Designing a nanobody against 7,8-dihydroneopterin aldolase

The surface covered by this nanobody consisted of two helices and their adjoining loops on bacterial 7,8-dihydroneopterin aldolase, an enzyme of folate biosynthesis. It offered nonpolar patches set among charged and polar side chains.

Target sequence: MGVIRIHNMSFFGYHGVSQAEKEIGKRYTVDIELAYDTRKASVSDDLRDTINYEDVYRAVGELVTRNTFHLTETLAERIAQAVFETFEPVGLRVKVRKNNPPFPGNLDYIEIETTRGEI

Starting nanobody sequence: EVQLQASGGGLVQAGGSLRLSCAASGSDFLLAAMAWYRQSPGKERELVAKSTPARNTVADSVKGRFTISNDAAKNTVDLQMNSLKPEDTAVYYCNARVFPLRTTDTDSIDVWGQGTQVTVSS

Folding the sequences together gives this model.
Amino acid sequence: MGVIRIHNMSFFGYHGVSQAEKEIGKRYTVDIELAYDTRKASVSDDLRDTINYEDVYRAVGELVTRNTFHLTETLAERIAQAVFETFEPVGLRVKVRKNNPPFPGNLDYIEIETTRGEI
Amino acid sequence: EVQLQASGGGLVQAGGSLRLSCAASGSDFLLAAMAWYRQSPGKERELVAKSTPARNTVADSVKGRFTISNDAAKNTVDLQMNSLKPEDTAVYYCNARVFPLRTTDTDSIDVWGQGTQVTVSS
């Protein structure tokens, strides 16, 4: 059993409840960890026997940039559902970070983590 | 607004072959999976074959005879049906599992084609 980790995928999205968030948007960063059986790919040395991380990147990008959700939790759950159903890993961890949250606090980001399957 | 266009059905003698094709069209969706189902008179619709980026699968009843393939660039899936038997006679339906974009909804949806008749004569 092995893990593919895709770190810090950065996309611009329009999620949130405030008018500023919906009109101006924010940069979101996403980490994805996919657990799967690496033995078939390691024997064949064939991209078709592994999870294609470029396809994962594109799917995550579409979900972040072309949807609008009120909550970061909803975005994280939709990413997890789509990636898990599409790529069928044994396990999945998704972390979504909303940078510069819309309040006068002094912090860098809020991060939501969700998981599917065995990870 | 996803539509499925299926083609390739018809009449064939037992032992023959047919190839079904299905294309997904529309905008604002992420395509997760495409599949072929079939329904014979008096029976429930059953999965025949499914294609995802991770893997292709076929039902046990058609294993070794049917092959599913896809062209992700065109959002198409084909079902190659070889060594056809009279019991393969059915209406074949294309299905796509999609995640809508430009929405606040969180769930995937299934989209169905209108079906195409495959008839295998003895």

Structures and outcomes alike came from computer prediction, with no assay behind them. Residues are numbered sequentially along each chain, not by an antibody scheme. Each variant was built on and compared with the baseline, the best design up to that point.

1. The substitution p.Pro100Tyr replaced a CDR3 proline that only grazed target Asn67. The variant was less likely to bind, by the model, and was set aside. No reliable pose emerged. Since the proline made so little contact, its value may have lain in holding the loop's shape.

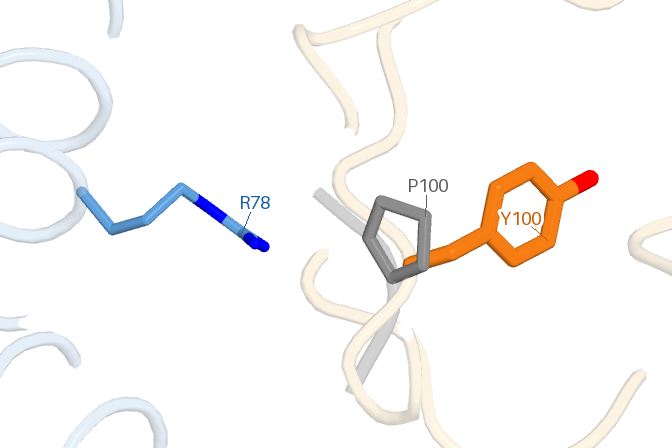
Close-up of p.Pro100Tyr with target Arg78, showing the old side chain in gray, the new one in orange and the target in blue. These views use one predicted model apiece and draw its polar contacts as dashes; the description keeps to bonds found in a majority of the models.

2. In p.Ser108Tyr, a large aromatic residue replaced a CDR3 serine that lightly touched target Glu85. The predicted effect was negative, and the serine stayed. The nanobody could not be placed with confidence, perhaps because this edge of the interface had too little room for the ring.

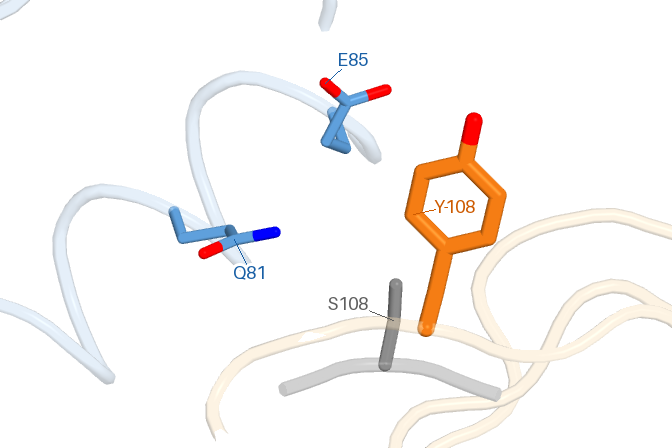
The substitution p.Ser108Tyr, with target Gln81 and Glu85.

3. The charge reversal p.Asp28Lys altered a CDR1 aspartate that formed a salt bridge with target Arg66. It was predicted to impair binding and was dropped. The pose became uncertain, probably because an attraction to the arginine had been exchanged for repulsion between positive charges.

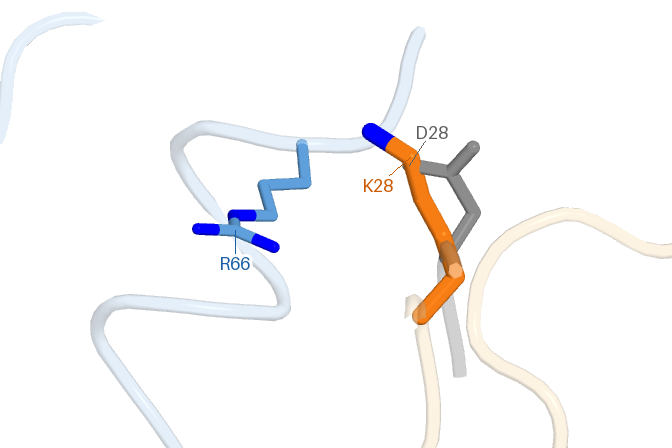
The substitution p.Asp28Lys, with target Arg66.

4. With p.Leu101Gly, CDR3 gave up a side chain that rested against target Glu62, Leu63 and Arg66. This variant underperformed in silico, leaving the baseline unchanged. It had no dependable pose. Leucine can cover both a nonpolar neighbour and the carbon stems of charged residues, so glycine likely removed useful packing while also loosening the loop.

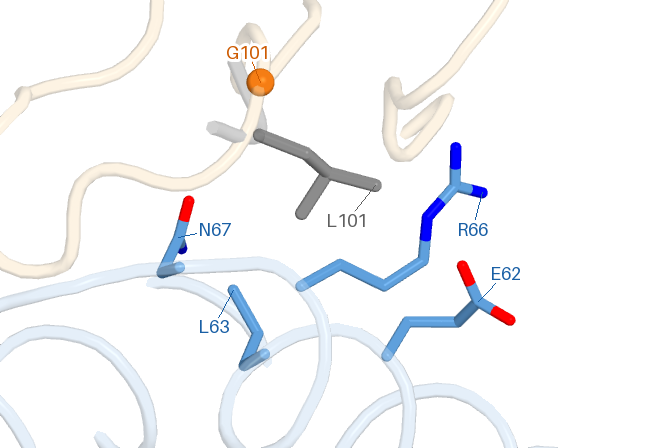
The p.Leu101Gly variant laid onto the earlier design's pose, with target Glu62, Leu63, Arg66 and Asn67.

5. Two CDR3 residues changed in p.Phe99Leu/p.Asp107Thr. The phenylalanine had lain against target Gln81, Ala82 and Glu85, while the aspartate had only brushed target Arg78 and Gln81. The modelled interface deteriorated, and neither substitution was kept. The pose was too uncertain to show new contacts. Loss of the aromatic ring was a plausible cause, but this variant could not separate the two effects.

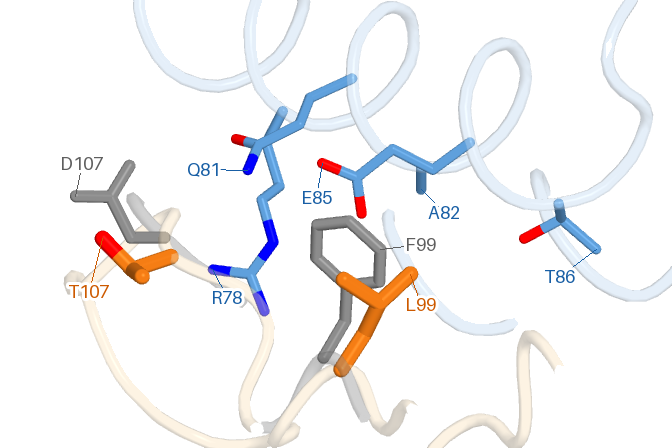
The pair p.Phe99Leu/p.Asp107Thr, with target Arg78, Gln81, Ala82, Glu85 and Thr86.

6. The substitution p.Asp107Gly removed that same aspartate side chain, with its marginal contact to target Arg78 and Gln81. The variant outperformed the starting design in silico and became the baseline. Glycine touched the same residues just as lightly, so the contacts did not explain the gain. Its backbone freedom may have let CDR3 settle more comfortably.

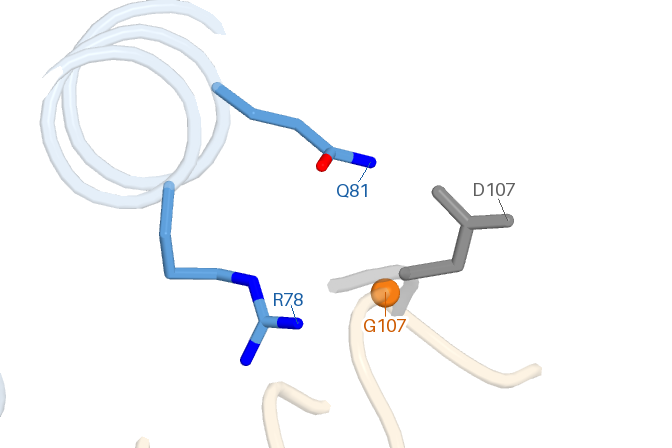
The substitution p.Asp107Gly, with target Arg78 and Gln81.

7. In p.Phe99Val, a short branched side chain replaced the CDR3 ring, which now lay against target Arg78, Gln81, Ala82 and Glu85. The predicted effect was strongly negative, and phenylalanine was retained. The model found no convincing arrangement for the complex. Valine was probably too small to cover the stretch of helix that a broad, flat ring could span.

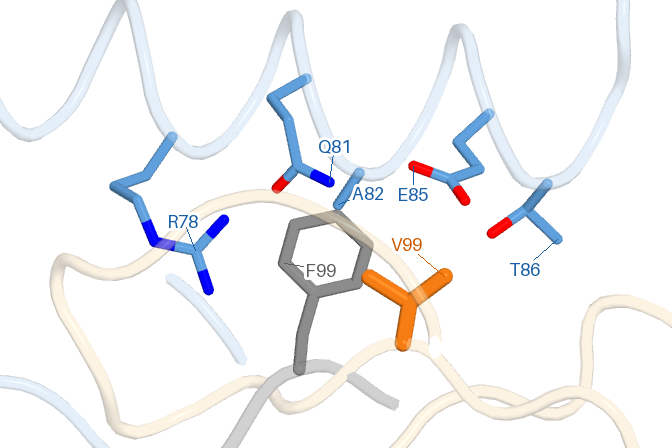
The substitution p.Phe99Val, with target Arg78, Gln81, Ala82, Glu85 and Thr86.

8. In CDR2, p.Pro53Lys replaced a proline nestled against target Thr86 and Phe87. It was predicted to improve binding and joined Gly107 in the baseline. Lysine kept that packing and added a salt bridge to target Asp55 and a hydrogen bond between its backbone and that of target Thr86. Its long, charged side chain and less constrained backbone probably allowed these gains, which appeared to outweigh a lost backbone hydrogen bond from binder Asp105 to target Arg78.

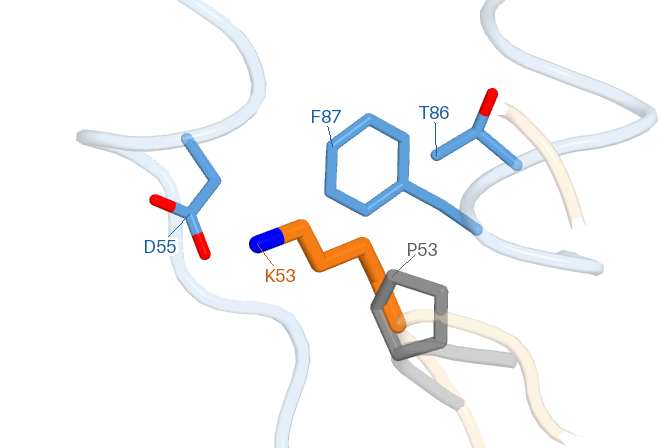
The substitution p.Pro53Lys, with target Asp55, Thr86 and Phe87.

9. The neighbouring substitution p.Thr52His changed a CDR2 threonine that both packed against and hydrogen-bonded to target Glu88. The modelled interface deteriorated, so the baseline stood. Histidine still touched Glu88 but bonded instead to the backbone of target Thr86. Binder Pro100, Leu101 and Arg102 gained hydrogen bonds, yet binder Lys53 lost its salt bridge and binder Leu30 lost contact with target Glu62 and Leu63. The larger residue may have shifted the nanobody away from more valuable interactions.

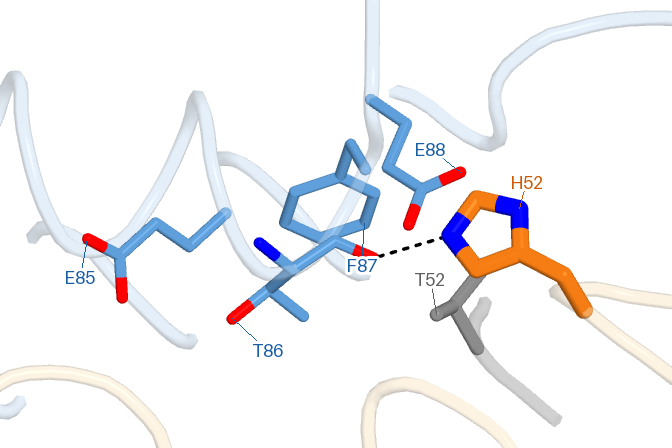
The substitution p.Thr52His, with target Glu85, Thr86, Phe87 and Glu88.

10. At the base of CDR3, p.Arg97Tyr replaced an arginine that lay against target Glu85 and formed a salt bridge with it. By the model, this variant was far less likely to bind, and it was discarded. Tyrosine preserved the packing but could not pair charges. Binder Asp105 gained a backbone hydrogen bond to target Arg78, and binder Thr106 met target Thr74, but these apparently could not make up for the salt bridge.

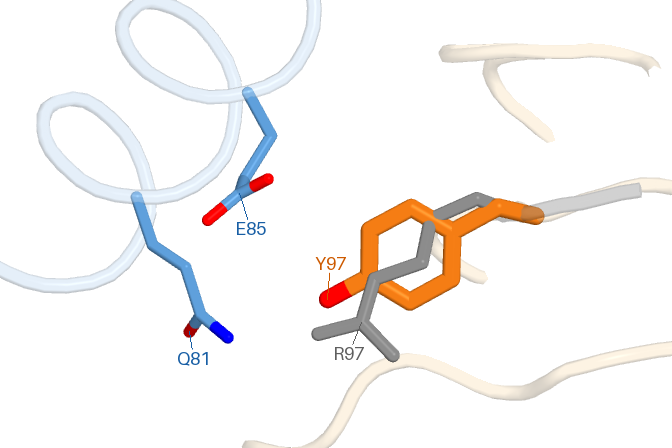
The substitution p.Arg97Tyr, with target Gln81 and Glu85.

11. The substitution p.Thr52Leu put a nonpolar side chain in place of the threonine that touched and hydrogen-bonded to target Glu88. The variant underperformed in silico and was not carried forward. Leucine kept the packing without the bond. Binder Arg55, Leu101 and Ser108 gained backbone hydrogen bonds, but the Lys53 salt bridge and the same Leu30 contacts vanished, as with histidine. Together, the two variants suggested that a small hydrogen-bonding residue here helped seat the nanobody.

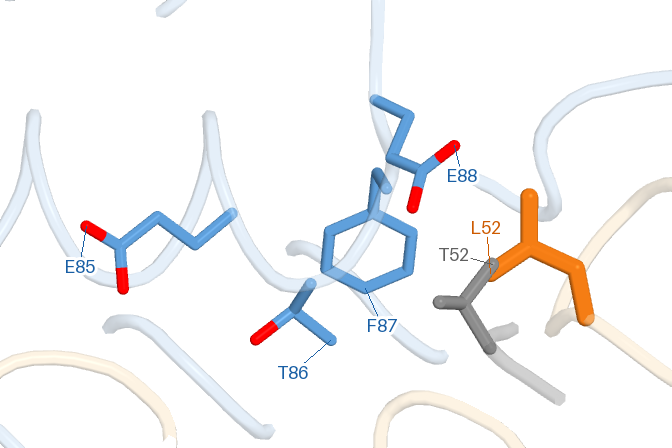
The substitution p.Thr52Leu, with target Glu85, Thr86, Phe87 and Glu88.

12. In p.Thr106Ile, the residue replaced was a CDR3 threonine whose backbone hydrogen-bonded to target Arg78. The predicted effect was roughly neutral, and the baseline did not change. Isoleucine lacked that bond and made only glancing contact with target Thr74 and Arg78. Either the bond contributed little, or small gains offset its loss.

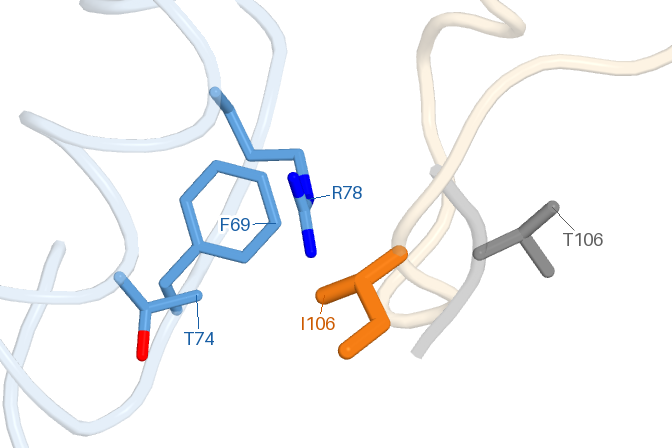
The substitution p.Thr106Ile, with target Phe69, Thr74 and Arg78.

13. The substitution p.Phe99Tyr added a hydroxyl to the ring that covered target Arg78, Gln81, Ala82 and Glu85. The variant performed about as well as the baseline in silico and was not adopted. Tyrosine kept the packing and hydrogen-bonded to Glu85 and the backbone of Gln81, while binder Thr103 gained a backbone bond with target Thr68. Set beside the valine result, this suggested that the ring mattered most. Added hydrogen bonds often do little more than replace bonds to water.

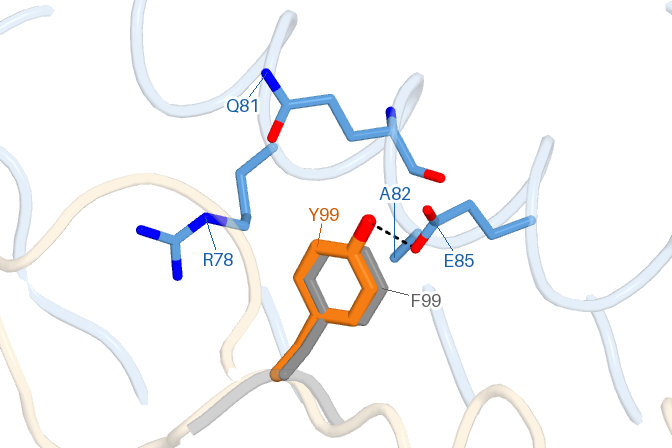
The substitution p.Phe99Tyr, with target Arg78, Gln81, Ala82 and Glu85.

14. The pair p.Thr106Val/p.Ser108Pro removed two CDR3 hydroxyls. The threonine had hydrogen-bonded through its backbone to target Arg78, and the serine had hydrogen-bonded to target Gln81. The modelled interface improved, and both substitutions entered the baseline. Valine kept the backbone bond, proline rested against Gln81, and binder Pro100 gained a backbone hydrogen bond to target Asn67. A stiffer, less polar loop may have helped, though neither substitution could be credited alone.

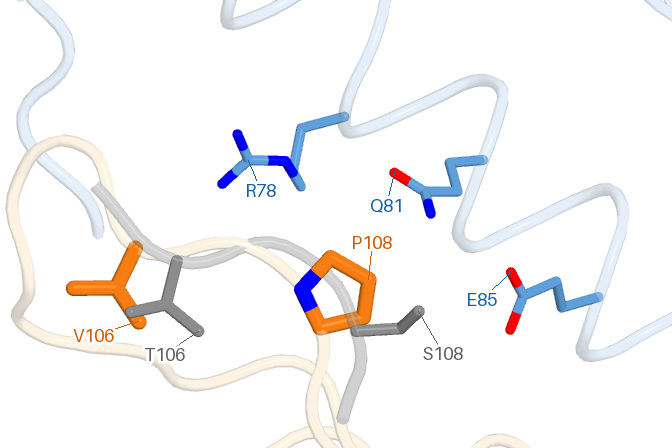
The pair p.Thr106Val/p.Ser108Pro, with target Arg78, Gln81 and Glu85.

15. In p.Arg102Met, an uncharged side chain replaced a CDR3 arginine that sat near the like charge of target Arg66 and bonded through its backbone to target Arg66 and Asn67. Predicted binding was essentially unchanged, so arginine stayed. Methionine kept both bonds and leaned on Arg66, while binder Pro100 lost its bond to Asn67. This position seemed to work mainly through its backbone.

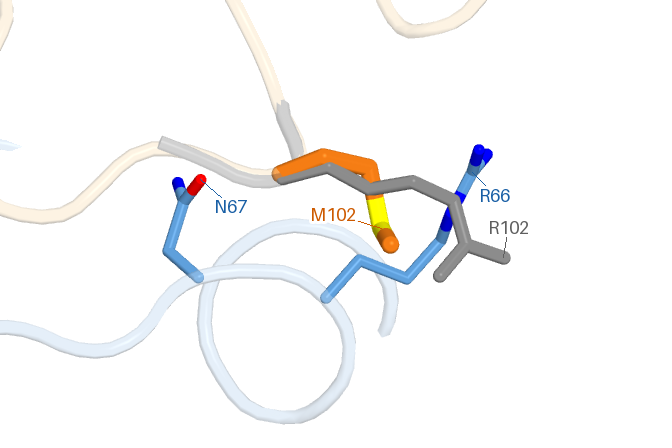
The substitution p.Arg102Met, with target Arg66 and Asn67.

The best design was variant 14, carrying p.Pro53Lys/p.Thr106Val/p.Asp107Gly/p.Ser108Pro. It far outperformed the starting nanobody in silico, and its interface was predicted with confidence.

Final nanobody sequence: EVQLQASGGGLVQAGGSLRLSCAASGSDFLLAAMAWYRQSPGKERELVAKSTKARNTVADSVKGRFTISNDAAKNTVDLQMNSLKPEDTAVYYCNARVFPLRTTDVGPIDVWGQGTQVTVSS

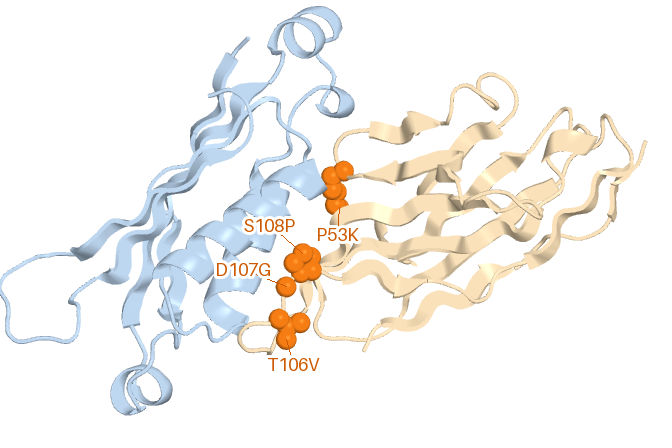
The whole final complex, with the target in pale blue, the binder in pale orange and the side chains that differ from the start as orange spheres.

For this target, the predictions favored a binder with nonpolar packing flanked by matched charges. The packing called for an aromatic ring at binder position 99, against the helix bearing target Ala82, and leucines at 30 and 101, against target Leu63. The charges paired binder Asp28 with target Arg66, binder Lys53 with target Asp55 and, especially, binder Arg97 with target Glu85. Target Glu88 was served by the binder's small, polar Thr52 and by its Arg55, which was never varied. Along CDR3, the predictions favored glycine at 107 and the combination of valine at 106 with proline at 108, while 102 accepted arginine or methionine. They argued against shrinking the side chains at 99 or 101, reversing the charge at 28, removing it at 97, enlarging 52, or placing tyrosine at 100 or 108.